Client: Which surface of this RICIN domain-containing protein from an unclassified Kitasatospora does my 66-residue minibinder cover?

Target: MQDIKRKRPSARGKLLAPLCAALLTAAASVGATGTASAAGDTGEWLVSSSSQLCADAPGASTRWGTHVDQWDCVSQSNELWIRQKVRTVKGKAYYLLKNTATRLCMNVDHARRDNGAPIIEWGCNSSSDNELWHPILITDNSQEWVNLRSNKCLTVAGDAHDNGAWLIQYDCGRHGDQIWITSGG

Starting binder: MDKVFIHPTDENSDEYYSLGYLIQGAFERHAPGEPNKNEKQMALHQAVLAMTEEEREAYIKEYLLK

Modelled complex:
């Protein structure tokens, strides 16, 4: 007859510090200060070739899950995006698209693969294929942006020309609502 | 209870995003206005994903659901 013995948990402090201290301590111990933030990169506007509006982090909100939209191009950091190279996959360079105001990254909502899935801002995670984008050059300063996970393109929903229209992913087809003109901020 | 068993390596899962929203809520309640909030949220997210299932369940119940 065998005794079924539960493995004792390690005697080490497997439980982290109390809630308030644990939230702040755990974040600090991983070195999440970002003090070595991108040297000299002021970012660039991403201008929709169809609407002439800029990819925008609305209100510079730092809430994860905020929808990326288009808005009148202005000289404000919530319309500036840094492409941060992460890795090469099958000869294609892939980048985070990081907002200079929020320090969040373009993400396909819940890692969906379908047409129309919204683009959100989320915590930048270089391990997530869902936050990695490859530029297919159209001209010297314009491109489509292709998501590594879905192989779909950054697109203005419904080819809208209004301020506040969401960005989505959609099948790549070199349409104006998927062509982004880059310009230094 | 099912939500406390988050798959630690599946960054494409609904559970991954649910954990992110849960951590965000905890920051909003307990550390509003925290400097470098986004970096700290990501660091905590990764730390929780690296826990064993038993540790994660205890941490979520004790610290993230309140």
């Amino acid at each position: 007859m065998q005794d079924i013995k539960r493995k004792r948990p390690s005697a080490r402090g497997k439980l982290l510090a109390p809630l308030c201290a644990a939230l702040l301590t755990a974040a600090a111990s991983v070195g999440a200060t970002g003090t070595a933030s991108a040297a000299g990169d002021t970012g660039e506007w991403l201008v929709s070739s169809s609407s002439q509006l800029c990819a925008d982090a609305p209100g510079a909100s730092t809430r994860w899950g905020t929808h990326v939209d288009q808005w009148d191009c202005v000289s404000q950091s919530n319309e500036l995006w840094i492409r941060q190279k992460v890795r090469t996959v099958k000869g294609k360079a892939y980048y985070l698209l990081k907002n200079t105001a929020t320090r969040l990254c373009m993400n396909v909502d819940h890692a969906r693969r379908d047409n129309g899935a919204p683009i959100i801002e989320w915590g930048c995670n270089s391990s997530s294929d869902n936050e990695l984008w490859h530029p297919i050059l159209i001209t010297d300063n314009s491109q489509e942006w292709v998501n590594l996970r879905s192989n779909k393109c950054l697109t203005v929903a419904g080819d809208a020309h209004d301020n506040g229209a969401w960005l989505i992913q959609y099948d790549c087809g070199r349409h104006g609502d998927q062509i982004w003109i880059t310009s230094g901020g | 209870m099912d939500k406390v068993f988050i798959h630690p390596t599946d960054e494409n899962s609904d559970e991954y995003y649910s954990l992110g929203y849960l951590i965000q809520g905890a920051f909003e309640r307990h550390a509003p206005g925290e400097p470098n909030k986004n970096e700290k949220q990501m660091a905590l997210h990764q730390a929780v994903l690296a826990m064993t299932e038993e540790e994660r369940e205890a941490y979520i119940k004790e610290y993230l659901l309140k």

Consultant: It covers a patch around the target's W64 and W122, bordered by R63, R103 and N125, plus a hydrophobic helix bearing L19 and L23. All structures and binding changes here are computed, with none measured in a lab. Each design mutates the template, the best binder so far.

Client: What do E28G and Y63M do?

Consultant: They are predicted to diminish binding greatly. In the template, E28 in helix 1 forms a salt bridge with target R63, and Y63 in helix 3 rests on target P18. Glycine removes the charge and may loosen the helix, but no reliable pose emerges to confirm this.

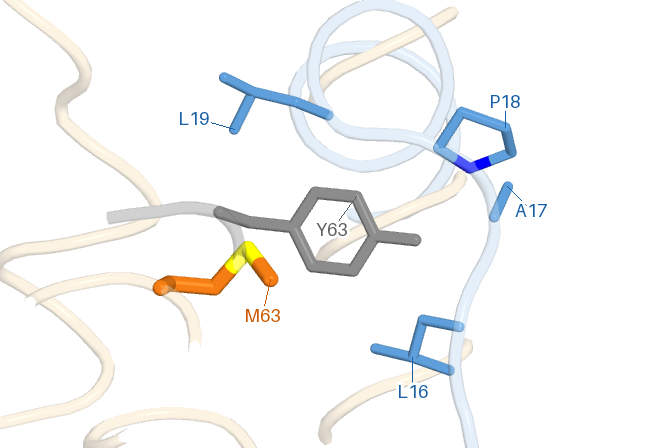
Y63M overlaid on the template near target P18, with the old side chain gray, the new orange and the target blue. These views use one predicted model apiece and draw its polar contacts as dashes; a bond that most other predictions lack is treated as absent in the text.

Client: And E34S with A43P?

Consultant: This pair is also predicted to diminish binding sharply, leaving the pose uncertain. Loop residue E34 has no stable contact to lose, whereas A43 meets target A27. Proline there could disrupt helix 2.

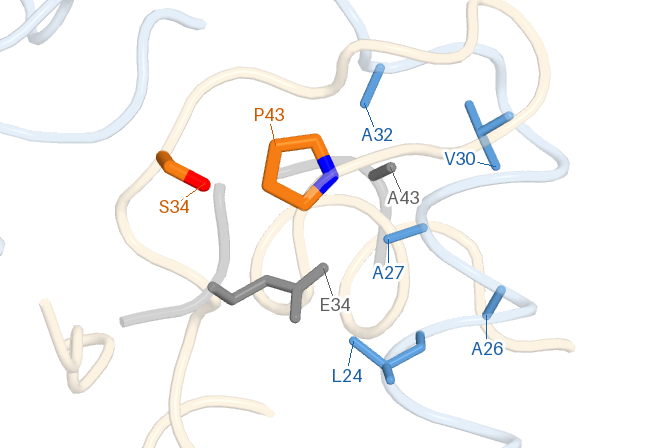
A43P and E34S overlaid near target L24 and A27.

Client: How about Y16H, F27I and N36H?

Consultant: They are predicted to diminish binding severely, with no dependable pose. Y16 hydrogen-bonds to target N125 and F27 lies against target L23, while N36 has no lasting partner. The smaller replacements in helix 1 may fall short.

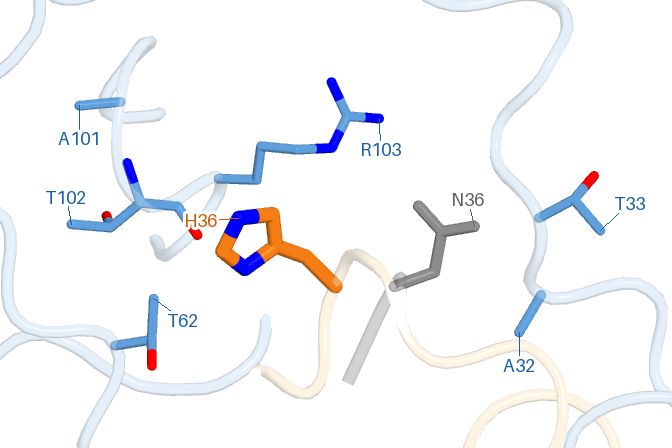
N36H overlaid near target T102 and R103.

Client: G20V and H30L?

Consultant: Predicted binding is essentially unchanged, so the template stays. Valine adds packing against target W64 and W122, and L30 meets target L16 instead of L19. The binder shifts, and Y16 trades its hydrogen bond to target N125 for one to W122. Gains and losses may cancel.

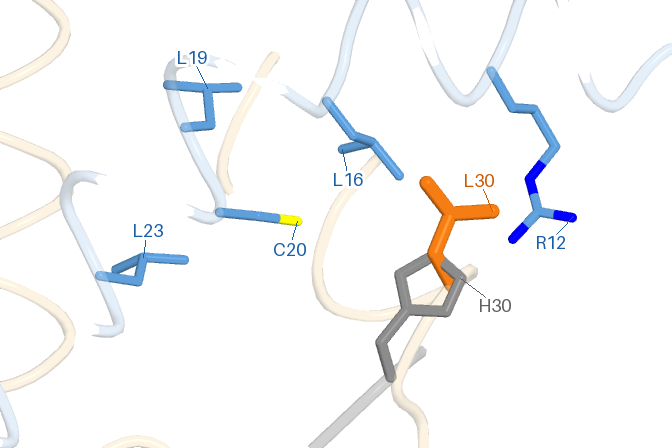
H30L near target L16 and L19.

Client: What about F27Q and Y59W?

Consultant: Together they are predicted to diminish binding greatly, and the pose is unresolved. Polar glutamine seems a poor partner for target L23, and tryptophan may crowd the spot where Y59 meets target A22.

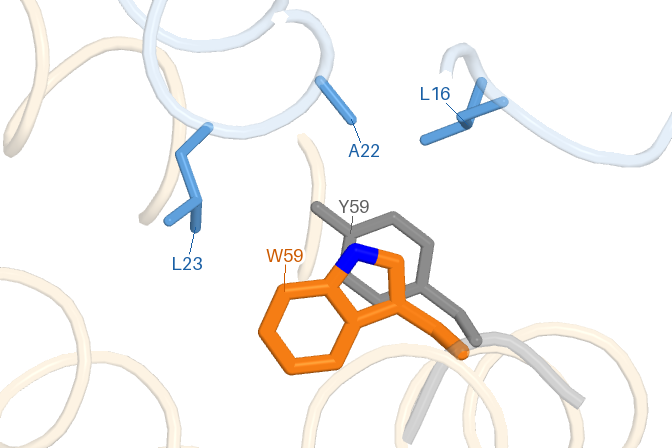
Y59W overlaid near target A22 and L23.

Client: E11K and E39M?

Consultant: These are predicted to diminish binding clearly. Loop residue E11 hydrogen-bonds to target N125, and E39 in helix 2 pairs with target R103. Losing either acid could matter, though no trustworthy pose shows which.

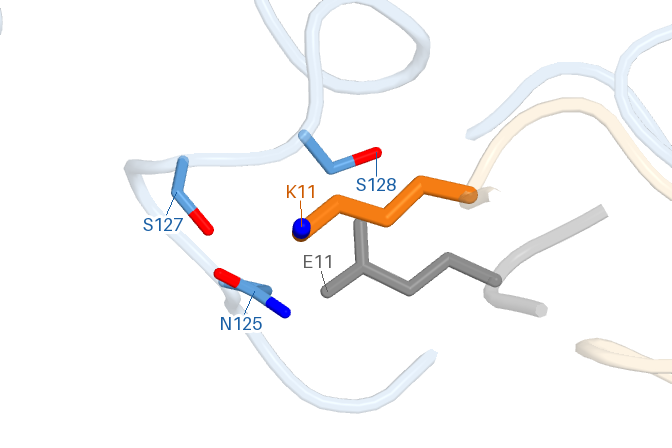
E11K near target N125, S127 and S128.

Client: A31V and H45L?

Consultant: They are predicted to boost binding greatly, and this design becomes the template. V31 gives its loop a contact with target C20, and L45 in helix 2 packs against target W64, which histidine only grazes. N36 also gains a hydrogen bond to target R103. Better nonpolar fit is plausible, but neither mutation can take sole credit.

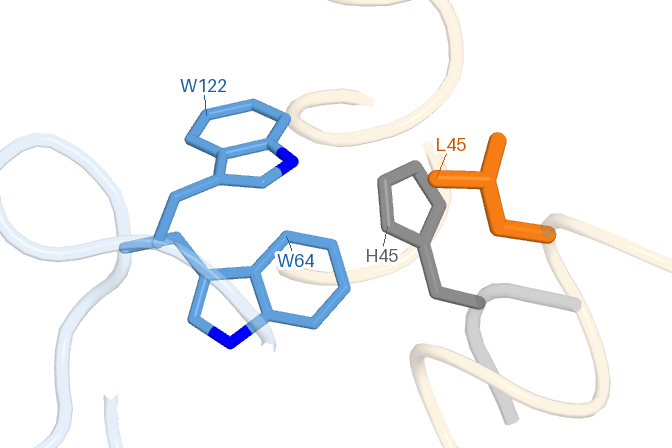
H45L beside target W64 and W122.

Client: What happens with G20I and Y63H?

Consultant: They are predicted to diminish binding heavily. I20 reaches target W64 and W122, but the binder moves and loses its hydrogen bonds from Y16 to target N125 and N36 to target R103. H63 gives up tyrosine's faint contacts. Isoleucine may be too bulky, though its effect is not isolated.

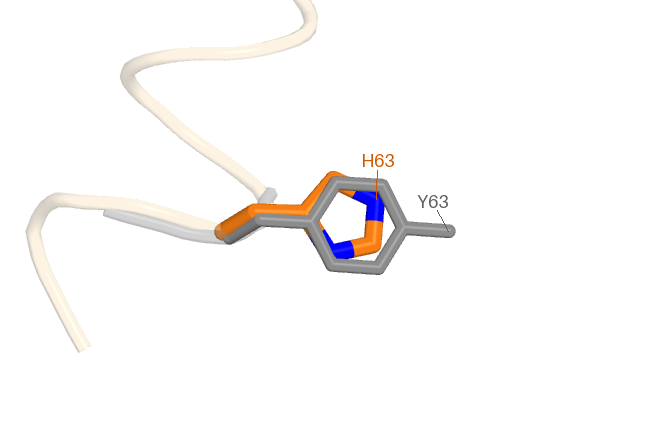
Y63H, with the old binder overlaid on the new pose.

Client: K37P, E39D and Y63N?

Consultant: The trio is predicted to diminish binding noticeably. P37 loses lysine's hydrogen bond to the target T62 backbone, and the shorter D39 hardly reaches target R103, which N36 also releases. N63 finds target C20 in the shifted pose, apparently too little to compensate.

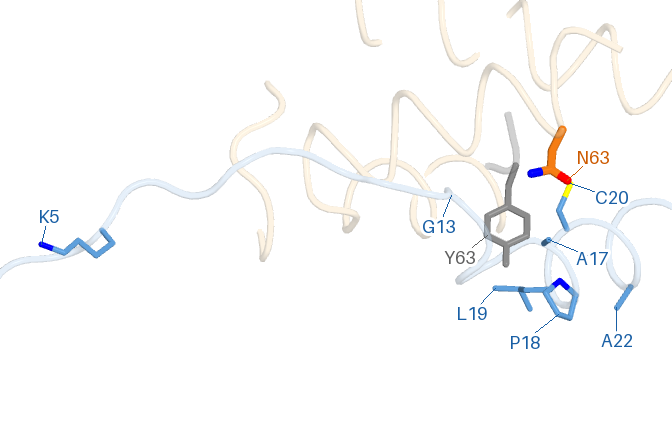
Y63N near target P18 and C20.

Client: I23V, K37P and L45H?

Consultant: This combination is predicted to diminish binding greatly. Position 23 stays off the interface, while the bonds to target T62 and R103 from positions 37 and 36 disappear. H45 still meets target W64, but may suit that ring less than leucine.

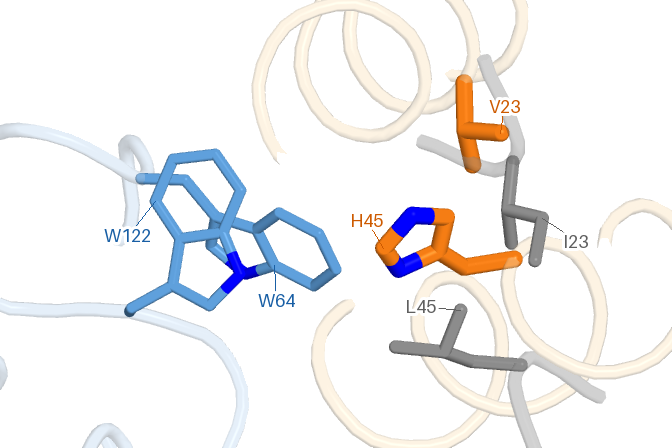
L45H and I23V with target W64 and W122.

Client: E34F, K37Y and L45I?

Consultant: They are predicted to diminish binding steeply. Neither new aromatic engages the target, so E34's contact with target L24 and K37's bond to target T62 vanish. I45 keeps target W64, but the pose shifts, breaking the bonds from Y16 and N36.

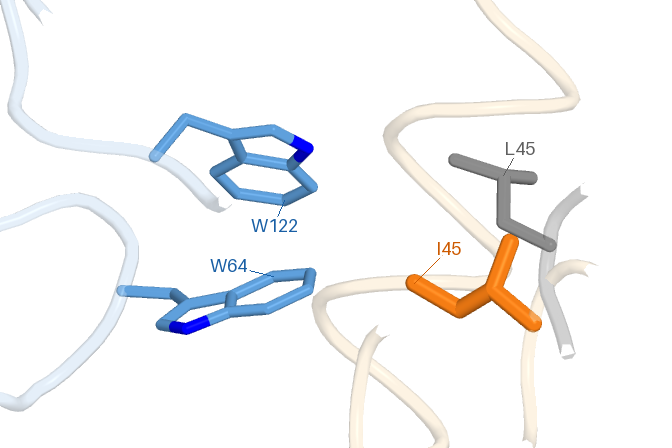
L45I beside target W64 and W122.

Client: S13A, K37A and A47E?

Consultant: These are predicted to boost binding clearly, giving a new template. A13 and E47 only brush target H110 and A22, and A37 drops the bond to target T62, which thus seems dispensable. The gain may come from repositioning: the backbones of binder F5 and I6 now hydrogen-bond to target S127 and N125, while E11 lets go of N125.

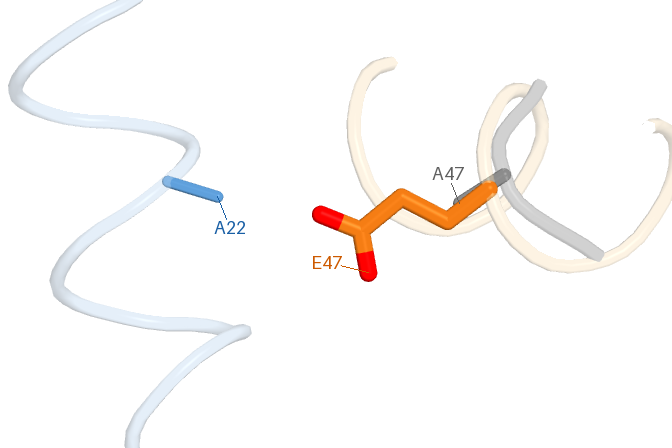
A47E near target A22, with the old binder overlaid on the new pose.

Client: A37I, Y59W and E62D?

Consultant: They are predicted to diminish binding greatly. None of the new side chains holds a target contact, and Y59 offers only a light touch on target L15. The pose shifts, but the contacts do not explain so large a drop.

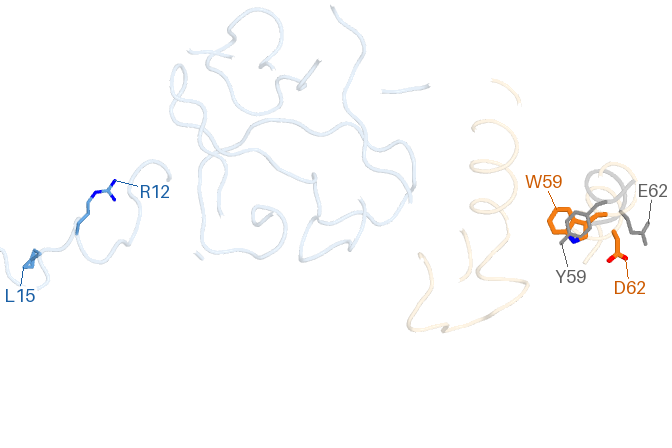
Y59W and E62D with target R12 and L15.

Client: K40I and L44F?

Consultant: They are predicted to leave binding about level, and are not kept. F44 spreads from target L19 onto L15 and P18, while I40 abandons target L23 and L24 for L19. This looks like an even exchange along the hydrophobic helix.

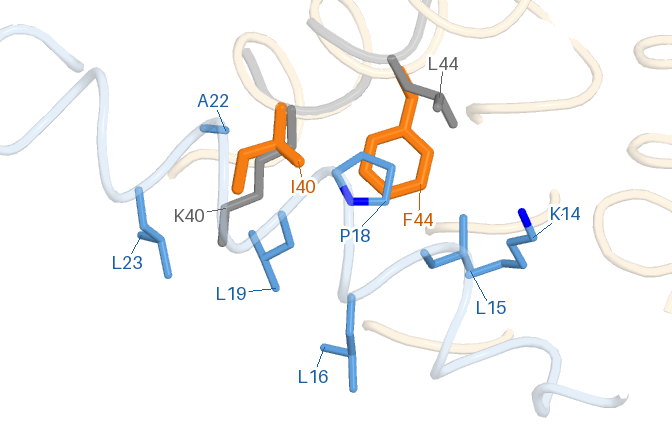
L44F and K40I near target L15, P18, L19 and L23.

Client: A13S, S18D and Y63H?

Consultant: This set is predicted to diminish binding substantially. D18 replaces position 13 in skimming target H110, and H63 remains peripheral. More telling, perhaps, the binder shifts and F5, I6 and H7 lose their hold on target N125 and S127.

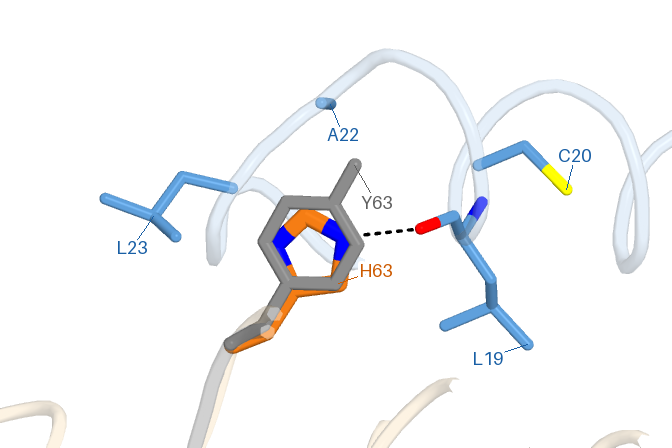
Y63H near target L19, with the old binder overlaid on the new pose.

Client: L45K, Q46L and E62N?

Consultant: They are predicted to diminish binding greatly. K45 and L46 both press on target W64, while position 62 stays clear. Yet the pose moves, costing the bonds from F5 to target S127 and Y16 to target N125. Crowding or a charge beside the ring may be responsible.

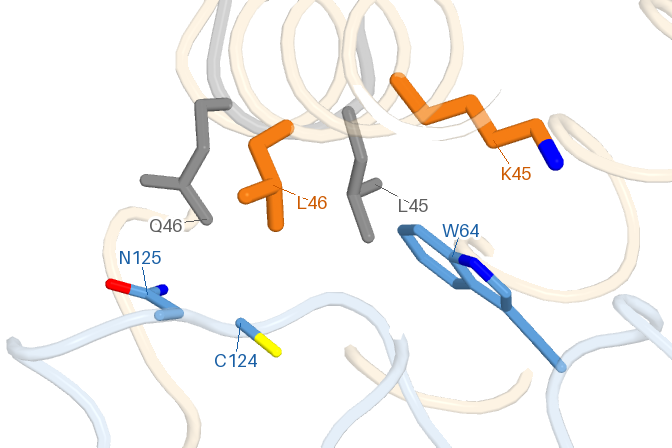
Q46L and L45K near target W64 and N125, with the old binder overlaid.

Client: K40N, L44A and E62K?

Consultant: These are predicted to diminish binding drastically, and no credible pose remains. K40 and L44 cover target L23, L24 and L19, so shortening both probably strips away nonpolar packing. E62 has no steady partner.

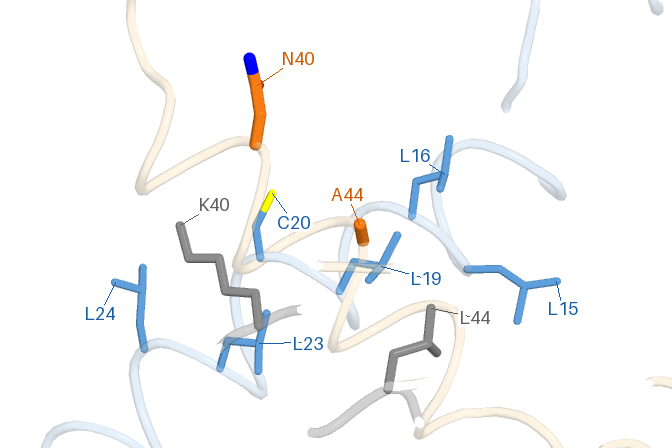
K40N and L44A overlaid near target L19, L23 and L24.

Client: E28T, E39F and M42L?

Consultant: They are predicted to diminish binding greatly. The salt bridges to target R63 and R103 both go, with F39 meeting target A32 instead. L42 keeps target W64 and G123 but loses methionine's reach to N125. The lost charge pairs are a likely cause.

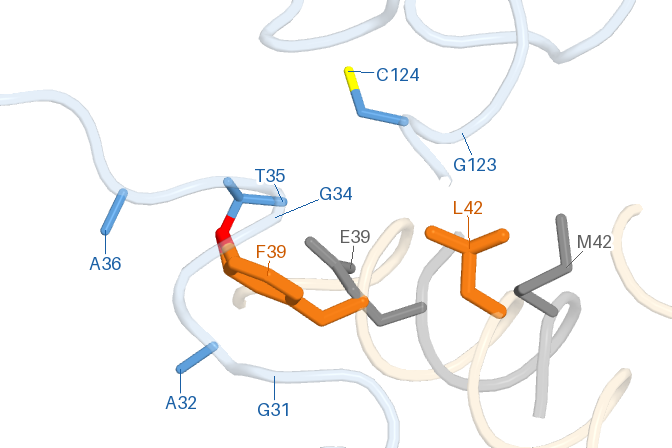
M42L and E39F near target A32 and G123.

Client: Which design comes out best?

Consultant: The one carrying S13A, A31V, K37A, H45L and A47E. It is predicted to boost binding greatly over the start, with a confidently modelled interface.

Final binder: MDKVFIHPTDENADEYYSLGYLIQGAFERHVPGEPNANEKQMALLQEVLAMTEEEREAYIKEYLLK

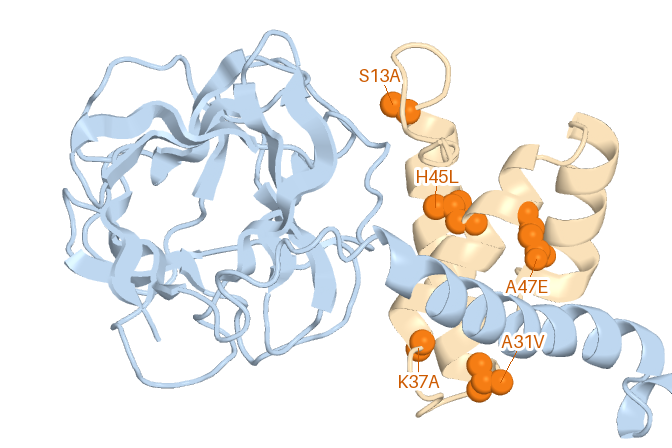
The final complex, with the target pale blue, the binder pale orange and mutated side chains as orange spheres.

Client: So what does this target want?

Consultant: The predictions favor tyrosines at binder positions 16, 17 and 21 against target W122, and Q24, N38, Q41 and M42 around target W64, with leucine nearby at 45. Of these, positions 17, 21, 24, 38 and 41 are never varied, so only their contacts speak for them.

They also favor glutamates at 28 and 39 for target R63 and R103, a binder backbone at 5 and 6 that can bond to target S127 and N125, and ample nonpolar surface at 27, 40 and 44 for the target's leucine-rich helix.

They disfavor removing or shortening those glutamates, proline within helix 2, replacing Y59 or Y63, and added bulk that displaces hydrogen bonds. Because mutations always come in groups here, each preference remains an inference.